The target is a rhodanese-like domain-containing protein from Bacteroidota.

Target sequence: MIAVFMASQCVYGQQTASCEQAEFDAEVRRYLSFEVHAIDVSTLWDKREDVIILDARESEEYRVSHIPGAIHVGYRQFDPKSLESIPKEASIVVYCSIGYRSEKIAGRIQDAGFKHVENVFGSIFEWTNRGYPLVDARGEPTERLHTYSRKWSRWVNHPSVIKTW

Starting binder sequence: QREREREERERERLAREIARNAEPYRREVRAYLERGDPESVQKARILLSAVRIARRKTPGRSALEEIARDLERTPRLERRLEALR

The predicted pose of the binder on its target:
Amino acid sequence: MIAVFMASQCVYGQQTASCEQAEFDAEVRRYLSFEVHAIDVSTLWDKREDVIILDARESEEYRVSHIPGAIHVGYRQFDPKSLESIPKEASIVVYCSIGYRSEKIAGRIQDAGFKHVENVFGSIFEWTNRGYPLVDARGEPTERLHTYSRKWSRWVNHPSVIKTW
Amino acid sequence: QREREREERERERLAREIARNAEPYRREVRAYLERGDPESVQKARILLSAVRIARRKTPGRSALEEIARDLERTPRLERRLEALR
Repeated sequence: MIAVFMASQCVYGQQTASCEQAEFDAEVRRYLSFEVHAIDVSTLWDKREDVIILDARESEEYRVSHIPGAIHVGYRQFDPKSLESIPKEASIVVYCSIGYRSEKIAGRIQDAGFKHVENVFGSIFEWTNRGYPLVDARGEPTERLHTYSRKWSRWVNHPSVIKTW
Repeated sequence: QREREREERERERLAREIARNAEPYRREVRAYLERGDPESVQKARILLSAVRIARRKTPGRSALEEIARDLERTPRLERRLEALR
């Protein structure tokens, strides 16, 4: 069982995806089962124009800011019917704050028959920590990020970021 | 390496398929926007993203440009499209 999943979705020893800061990397790994292939934010940056990017956070979090081009699909209210017209061969990447909620949503998308679904390891926290751009609800550049809670805000440490929770 | 190349070929094949058969997708986006309820608008948003990706991969992008122009030139659909932004 485990070997089959690892061979099909991961490459040797928890894959190549990682976060730059070792403590955050370890924290993210505590939450992921790797049932869905995980990519790091630099891989998403490189292919961002070629994949459908889905935000699996709550609407409040998305409205503060999100990854440019990302479409809000939510976590508790996610409905797979939103994808009913999309070819099953489409490349889909799902993110949330650190990758936990998005792993669950990505798994449900795989269960609906989509063949190329990936999770983002470290998600918008890592994206932000590496200085990649964020946009607000109007699509304008922003320095703001919703960090889910005060407790989780400690993992977002880019000097320019204005955190909210 | 070979897996990455296979995935790239699959993405290119999908983009060509969408470009070659854009009419069904255009019609579907239009239908969703005409219904106008939040669930249909969400489906339109996601489908339009897939169409835009295919547009980038396809040289002579006339069919995809027609989809974009049609959506922007239908006054009722333009108002709903603006509400998405």

All structures and binding outcomes described here are computed predictions, not measurements.

## Round 1: p.Glu28Leu

Glu28, in binder helix 1, hydrogen-bonds to target Ser85. Compared with the parent sequence (the best design so far), p.Glu28Leu produces far looser predicted binding and is dropped. The variant cannot be placed confidently on the target. Leucine's side chain cannot hydrogen-bond, so losing the link to the serine is a plausible cause.

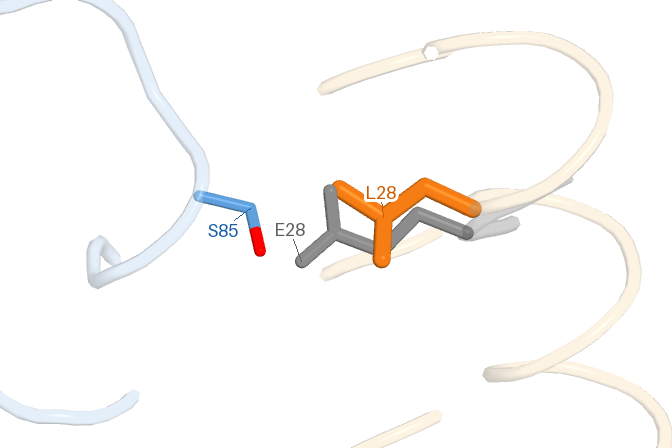
Binder p.Glu28Leu is overlaid on the parent pose near target Ser85, with the old side chain gray, the new one orange and the target blue. In every panel, a dashed line is a polar contact in that particular model; the text counts only contacts that most of the models share.

## Round 2: p.Lys43Glu

Lys43, in binder helix 2, rests against target Lys81 and Ser82 and forms a salt bridge with target Glu84. The modelled interface for p.Lys43Glu is likely far worse than that of the parent sequence, so lysine stays. No reliable pose emerges, probably because the reversed charge repels target Glu84.

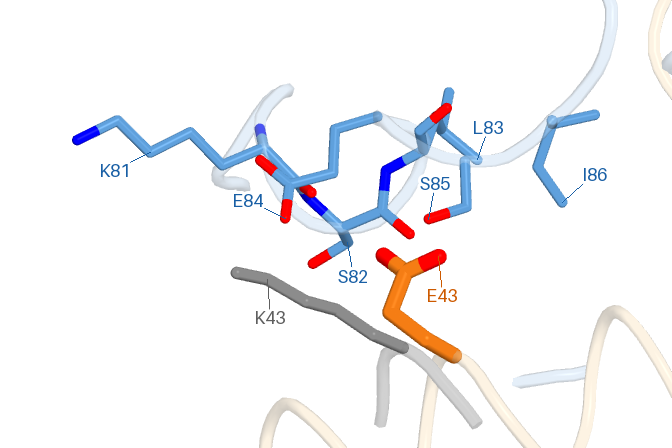
Binder p.Lys43Glu is overlaid on the parent pose beside target Lys81 through Ile86.

## Round 3: p.Ile18Pro and p.Lys43Ala

Binder Ile18, in helix 1, grazes target Pro87, while binder Lys43 pairs with target Glu84. With p.Ile18Pro and p.Lys43Ala together, predicted affinity roughly holds, and neither is kept. The pose shifts: Pro18 has no stable contact, Ala43 meets target Ser82, and binder Ile46 reaches target Leu54. The salt bridge seems dispensable here, which points to repulsion as the problem in round 2.

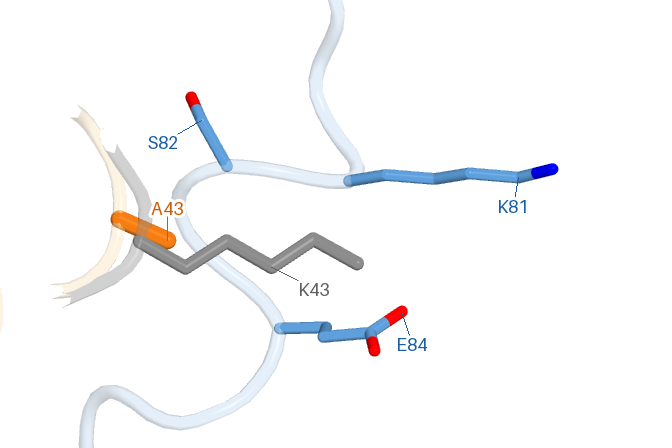
Binder p.Lys43Ala is shown with target Lys81, Ser82 and Glu84.

## Round 4: p.Leu14Phe

Leu14, in binder helix 1, lies against target Pro87, Glu89 and Ala90. Relative to the parent sequence, p.Leu14Phe produces far tighter predicted binding and is carried forward. Phe14 sits on target Pro87 and Ala90. Elsewhere, binder Gln42 gains a hydrogen bond to target Ser82, and binder Leu84 meets target Ala137. Aromatic rings stack well on proline, which may explain the gain.

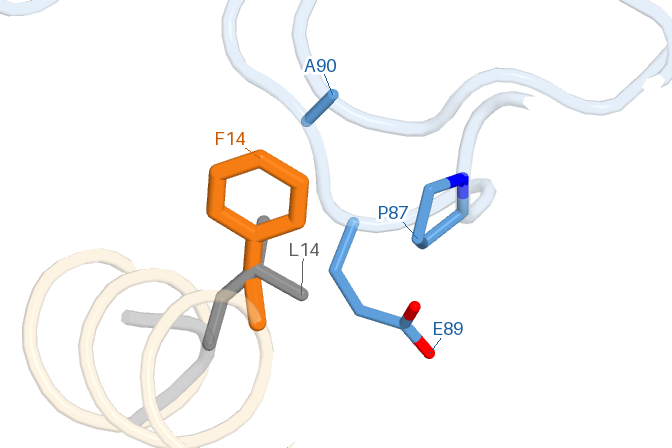
Binder p.Leu14Phe is shown with target Pro87, Glu89 and Ala90.

## Round 5: p.Gln42Ser

Gln42, in binder helix 2, touches target Val73 and hydrogen-bonds to the target's Ser82 and His72 backbone. The computed interface for p.Gln42Ser is likely on a par with that of the parent sequence, so glutamine stays. Ser42 keeps only the backbone bond, which may suffice. Binder Tyr32 loses its bonds to target Glu84 and Ser85, perhaps offset by binder Tyr25 bonding to that serine's backbone.

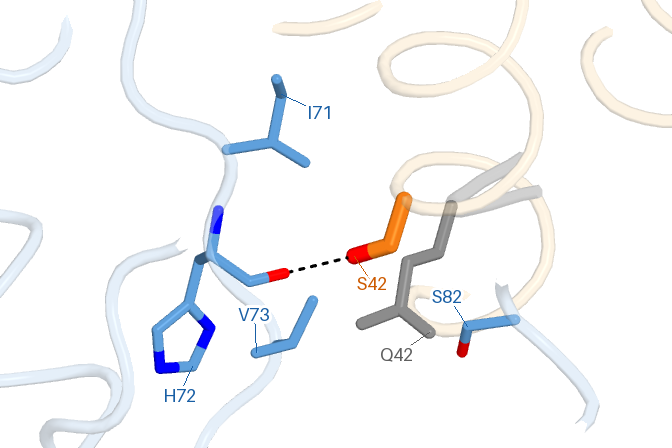
Binder p.Gln42Ser is shown with target Ile71, His72, Val73 and Ser82.

## Round 6: p.Arg13Lys and p.Ala50Lys

Binder Arg13, in helix 1, brushes target Glu89, and binder Ala50, in helix 2, lightly touches target Ile52 and Ile86. As a result of p.Arg13Lys and p.Ala50Lys, predicted affinity decreases sharply, and both are dropped. The variant has no dependable pose. A long, charged lysine beside the hydrophobic isoleucines could be disruptive, but the effects of the two mutations cannot be separated.

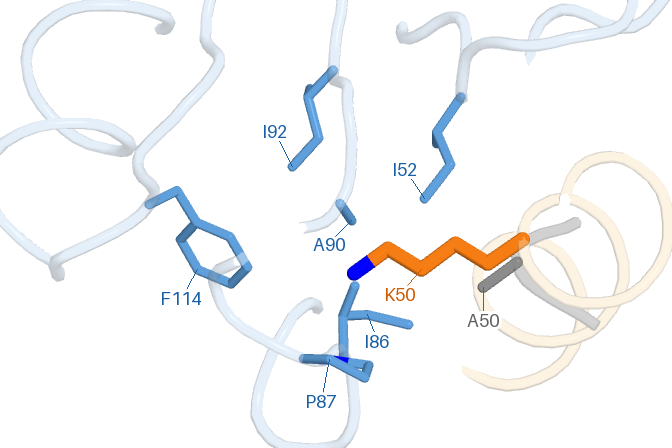
Binder p.Ala50Lys is overlaid on the parent pose among target Ile52, Ile86, Pro87, Ala90, Ile92 and Phe114.

## Round 7: p.Arg11Gln

Arg11, in binder helix 1, only just reaches target Ser91. Compared with the parent sequence, p.Arg11Gln produces tighter predicted binding and is kept. Gln11 hydrogen-bonds to that serine, suggesting that a shorter, neutral amide suits this strand. Binder Ile18 and Ile46 also settle against target Pro87 and Leu54, respectively, and binder Arg52 bonds to the backbone of target Glu49.

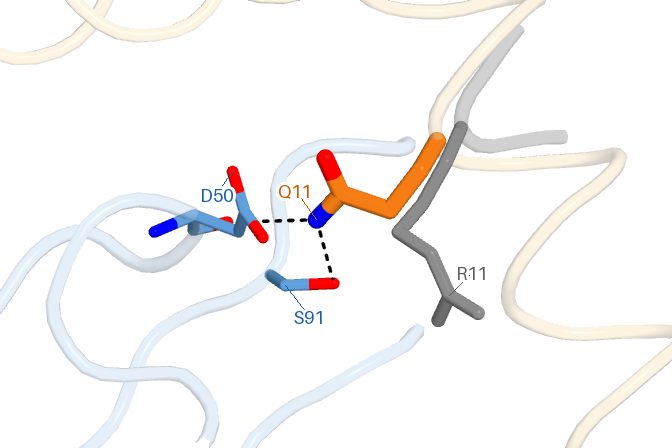
Binder p.Arg11Gln is shown with target Asp50 and Ser91.

## Round 8: p.Glu10Asp

Glu10, in binder helix 1, hydrogen-bonds to target His116. The modelled interface for p.Glu10Asp is likely better than that of the parent sequence, and the mutation is adopted. Asp10 keeps the bond and now nestles against target Glu89 and His116. With the same charge and one methylene fewer, aspartate probably fits more snugly.

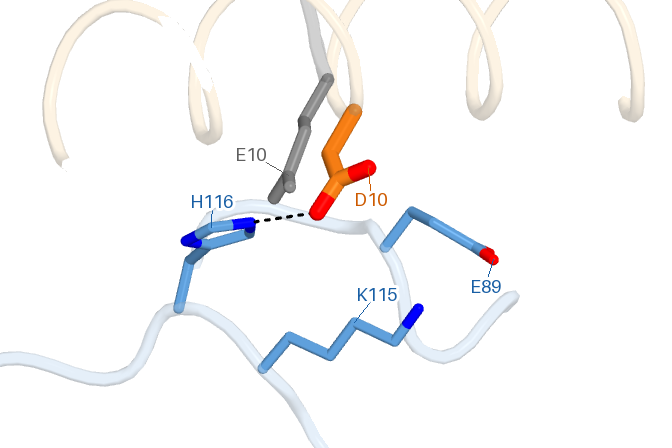
Binder p.Glu10Asp is shown with target Glu89, Lys115 and His116.

## Round 9: p.Glu12Gln

Glu12, in binder helix 1, makes no lasting contact with the target. After p.Glu12Gln, predicted affinity holds, and the parent sequence stands. Gln12 finds no partner either, so the charge here probably matters little.

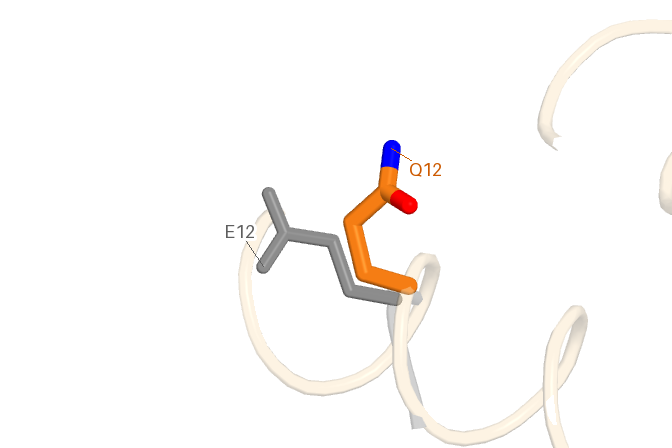
Binder p.Glu12Gln is shown with no target residue near enough to draw.

## Round 10: p.Ser49Pro

Ser49, in binder helix 2, skims target Ile52 and Ile71. Set against the parent sequence, p.Ser49Pro produces looser predicted binding and is discarded. Pro49 packs against these isoleucines, but binder Gln42 loses target Val73 and Ser82, and binder Tyr32 loses its bond to target Glu84. Proline lacks a backbone amide hydrogen and may distort the helix, outweighing the local packing.

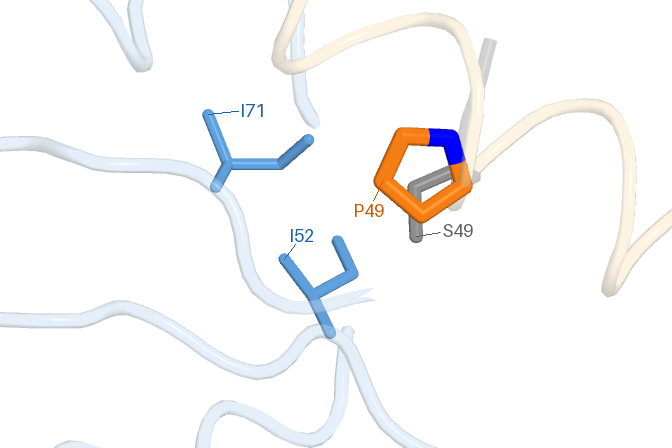
Binder p.Ser49Pro is shown with target Ile52 and Ile71.

## Round 11: p.Ile53Gln

Ile53, in binder helix 2, covers target Asp50, Val51 and Ile52. The predicted interface for p.Ile53Gln is likely far worse than that of the parent sequence, so isoleucine stays. Gln53 still touches target Asp50 and bonds to the backbone of target Ser91, but leaves the hydrophobic pair. Binder helix 1 also loses some packing against target Pro87 and Glu89. The new polar contact apparently cannot replace the nonpolar fit.

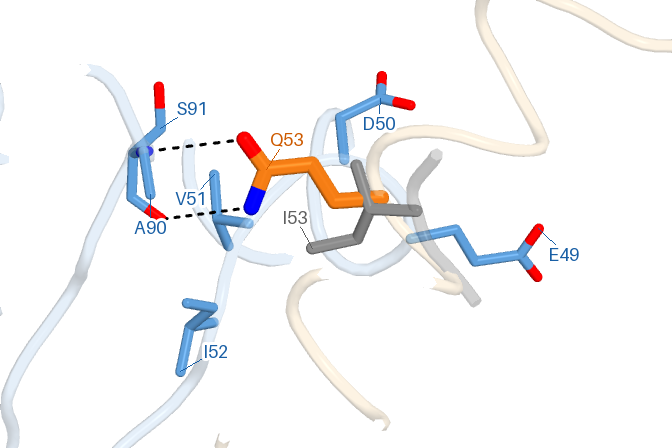
Binder p.Ile53Gln is shown with target Glu49 through Ile52, Ala90 and Ser91.

## Round 12: p.Glu17Gln

Glu17, in binder helix 1, leans on target Pro87. With p.Glu17Gln, expected affinity holds, and the mutation is not kept. Gln17 makes the same contact, suggesting that shape matters more than charge here. Binder Tyr25 again replaces binder Tyr32 in bonding to target Ser85.

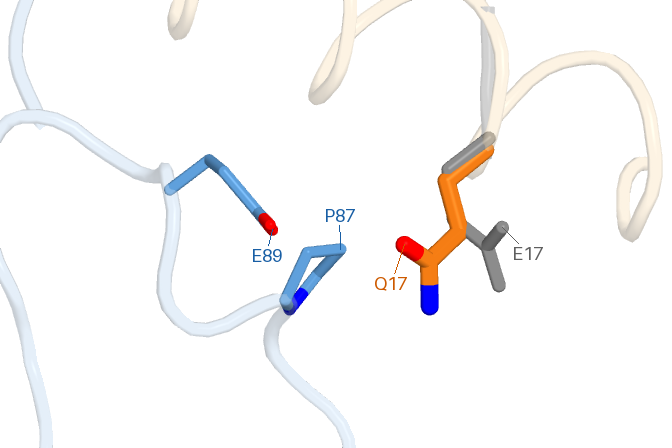
Binder p.Glu17Gln is shown with target Pro87 and Glu89.

## Round 13: p.Arg56Lys

Arg56, in binder helix 2, touches target Glu49, bonds to its backbone and forms a salt bridge with target Asp50. Compared with the parent sequence, p.Arg56Lys produces about equivalent predicted binding, so arginine remains. Lys56 retains only the salt bridge, hinting that positive charge is the useful feature.

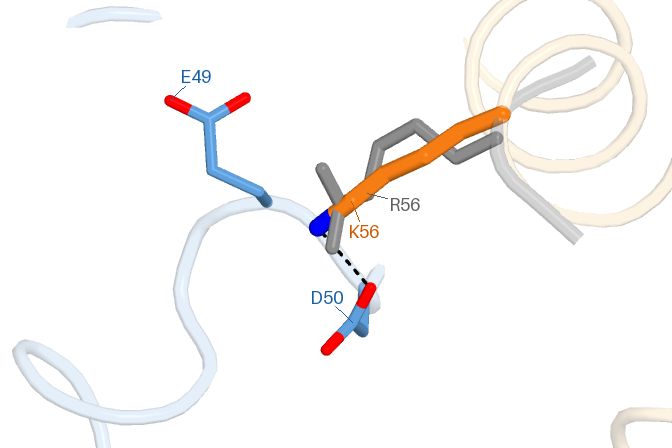
Binder p.Arg56Lys is shown with target Glu49 and Asp50.

## Round 14: p.Leu47Gln

Leu47, in binder helix 2, sits against target Ser85 and Ile86. The computed interface for p.Leu47Gln likely matches that of the parent sequence, which is retained. Gln47 leaves the isoleucine but stays against the serine and hydrogen-bonds to it, perhaps an even trade at a partly polar site.

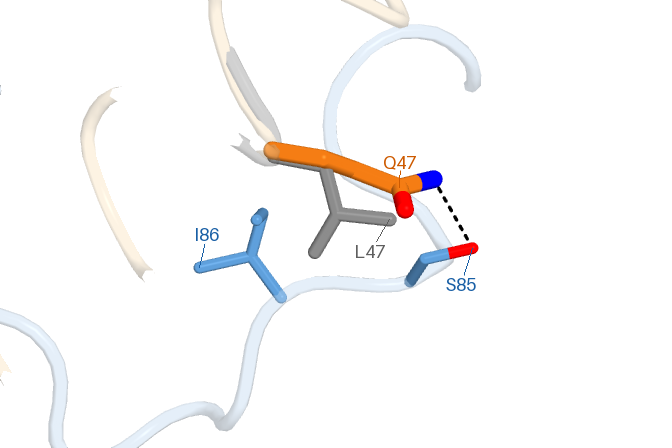
Binder p.Leu47Gln is shown with target Ser85 and Ile86.

## Round 15: p.Glu3Asp

Glu3, early in binder helix 1, has no consistent target partner. Following p.Glu3Asp, predicted affinity holds, and glutamate stays. Asp3 also lacks a partner, which probably explains why shortening this side chain does little.

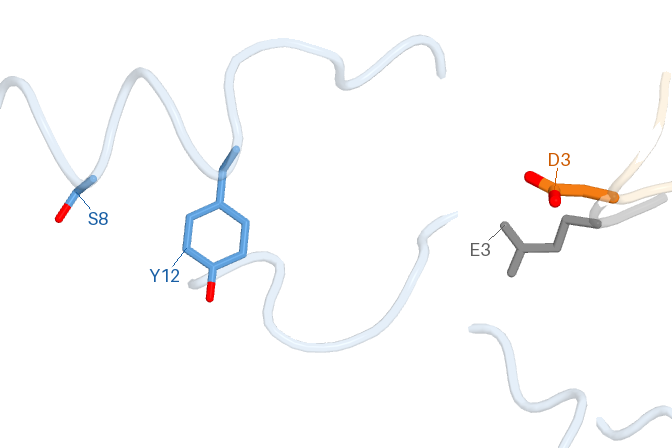
Binder p.Glu3Asp is shown with target Ser8 and Tyr12.

## Round 16: p.Thr74Asp and p.Leu81Met

Neither Thr74, in a binder loop, nor Leu81, in binder helix 4, stably contacts the target. As a result of p.Thr74Asp and p.Leu81Met, predicted affinity increases, and both are kept. Neither new residue engages the target. Elsewhere, binder Arg45 bonds to target Tyr62, binder Glu82 pairs with target Arg138, and binder Arg56 takes over from binder Arg52 in pairing with target Glu49. The effect may be indirect, but the contacts do not explain how, and neither mutation can be credited alone.

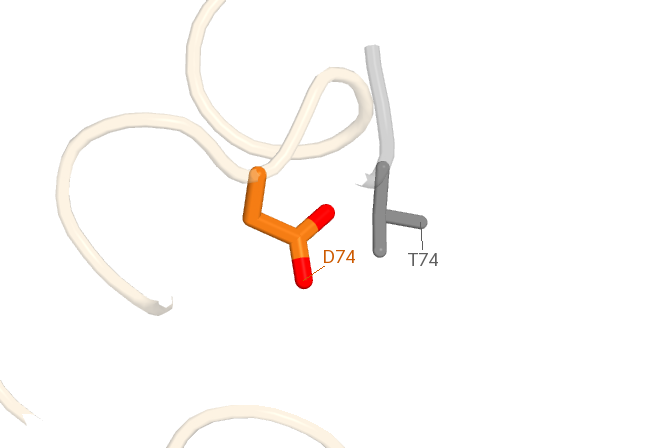
Binder p.Thr74Asp is shown with the old binder overlaid on the new pose and no target residue near enough to draw.

## The resulting design

The best design overall carries p.Glu10Asp, p.Arg11Gln, p.Leu14Phe, p.Thr74Asp and p.Leu81Met. Its interface is confidently modelled, and its predicted binding is far better than that of the starting binder.

Final binder sequence: QREREREERDQERFAREIARNAEPYRREVRAYLERGDPESVQKARILLSAVRIARRKTPGRSALEEIARDLERDPRLERRMEALR

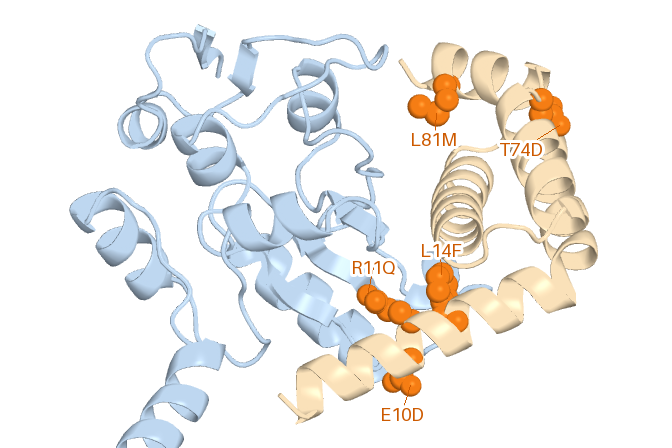
The final complex is shown with the target pale blue, the binder pale orange and the side chains that differ from the start as orange spheres.

On binder helix 1, the predictions favor an aromatic ring at position 14 against target Pro87, a short acid at 10 beside target His116, and a neutral amide at 11 for target Ser91. They also favor keeping a hydrogen-bonding glutamate at 28 for target Ser85.

On binder helix 2, they favor a hydrophobic side chain at 53 over target Val51 and Ile52. Binder Ile46 covers another nonpolar patch, including target Leu54, Ile71, Leu83 and Ile86, though no mutation tests it. Other binder positions allow some choice: glutamine or serine at 42 for the target's His72 backbone, leucine or glutamine at 47, and arginine or lysine at 56 for target Asp50.

In the binder, the predictions argue against leucine at 28, an acid at 43 facing target Glu84, proline at 49 and a polar replacement at 53. Lysine at 50 is also suspect, although it is tried only alongside another mutation.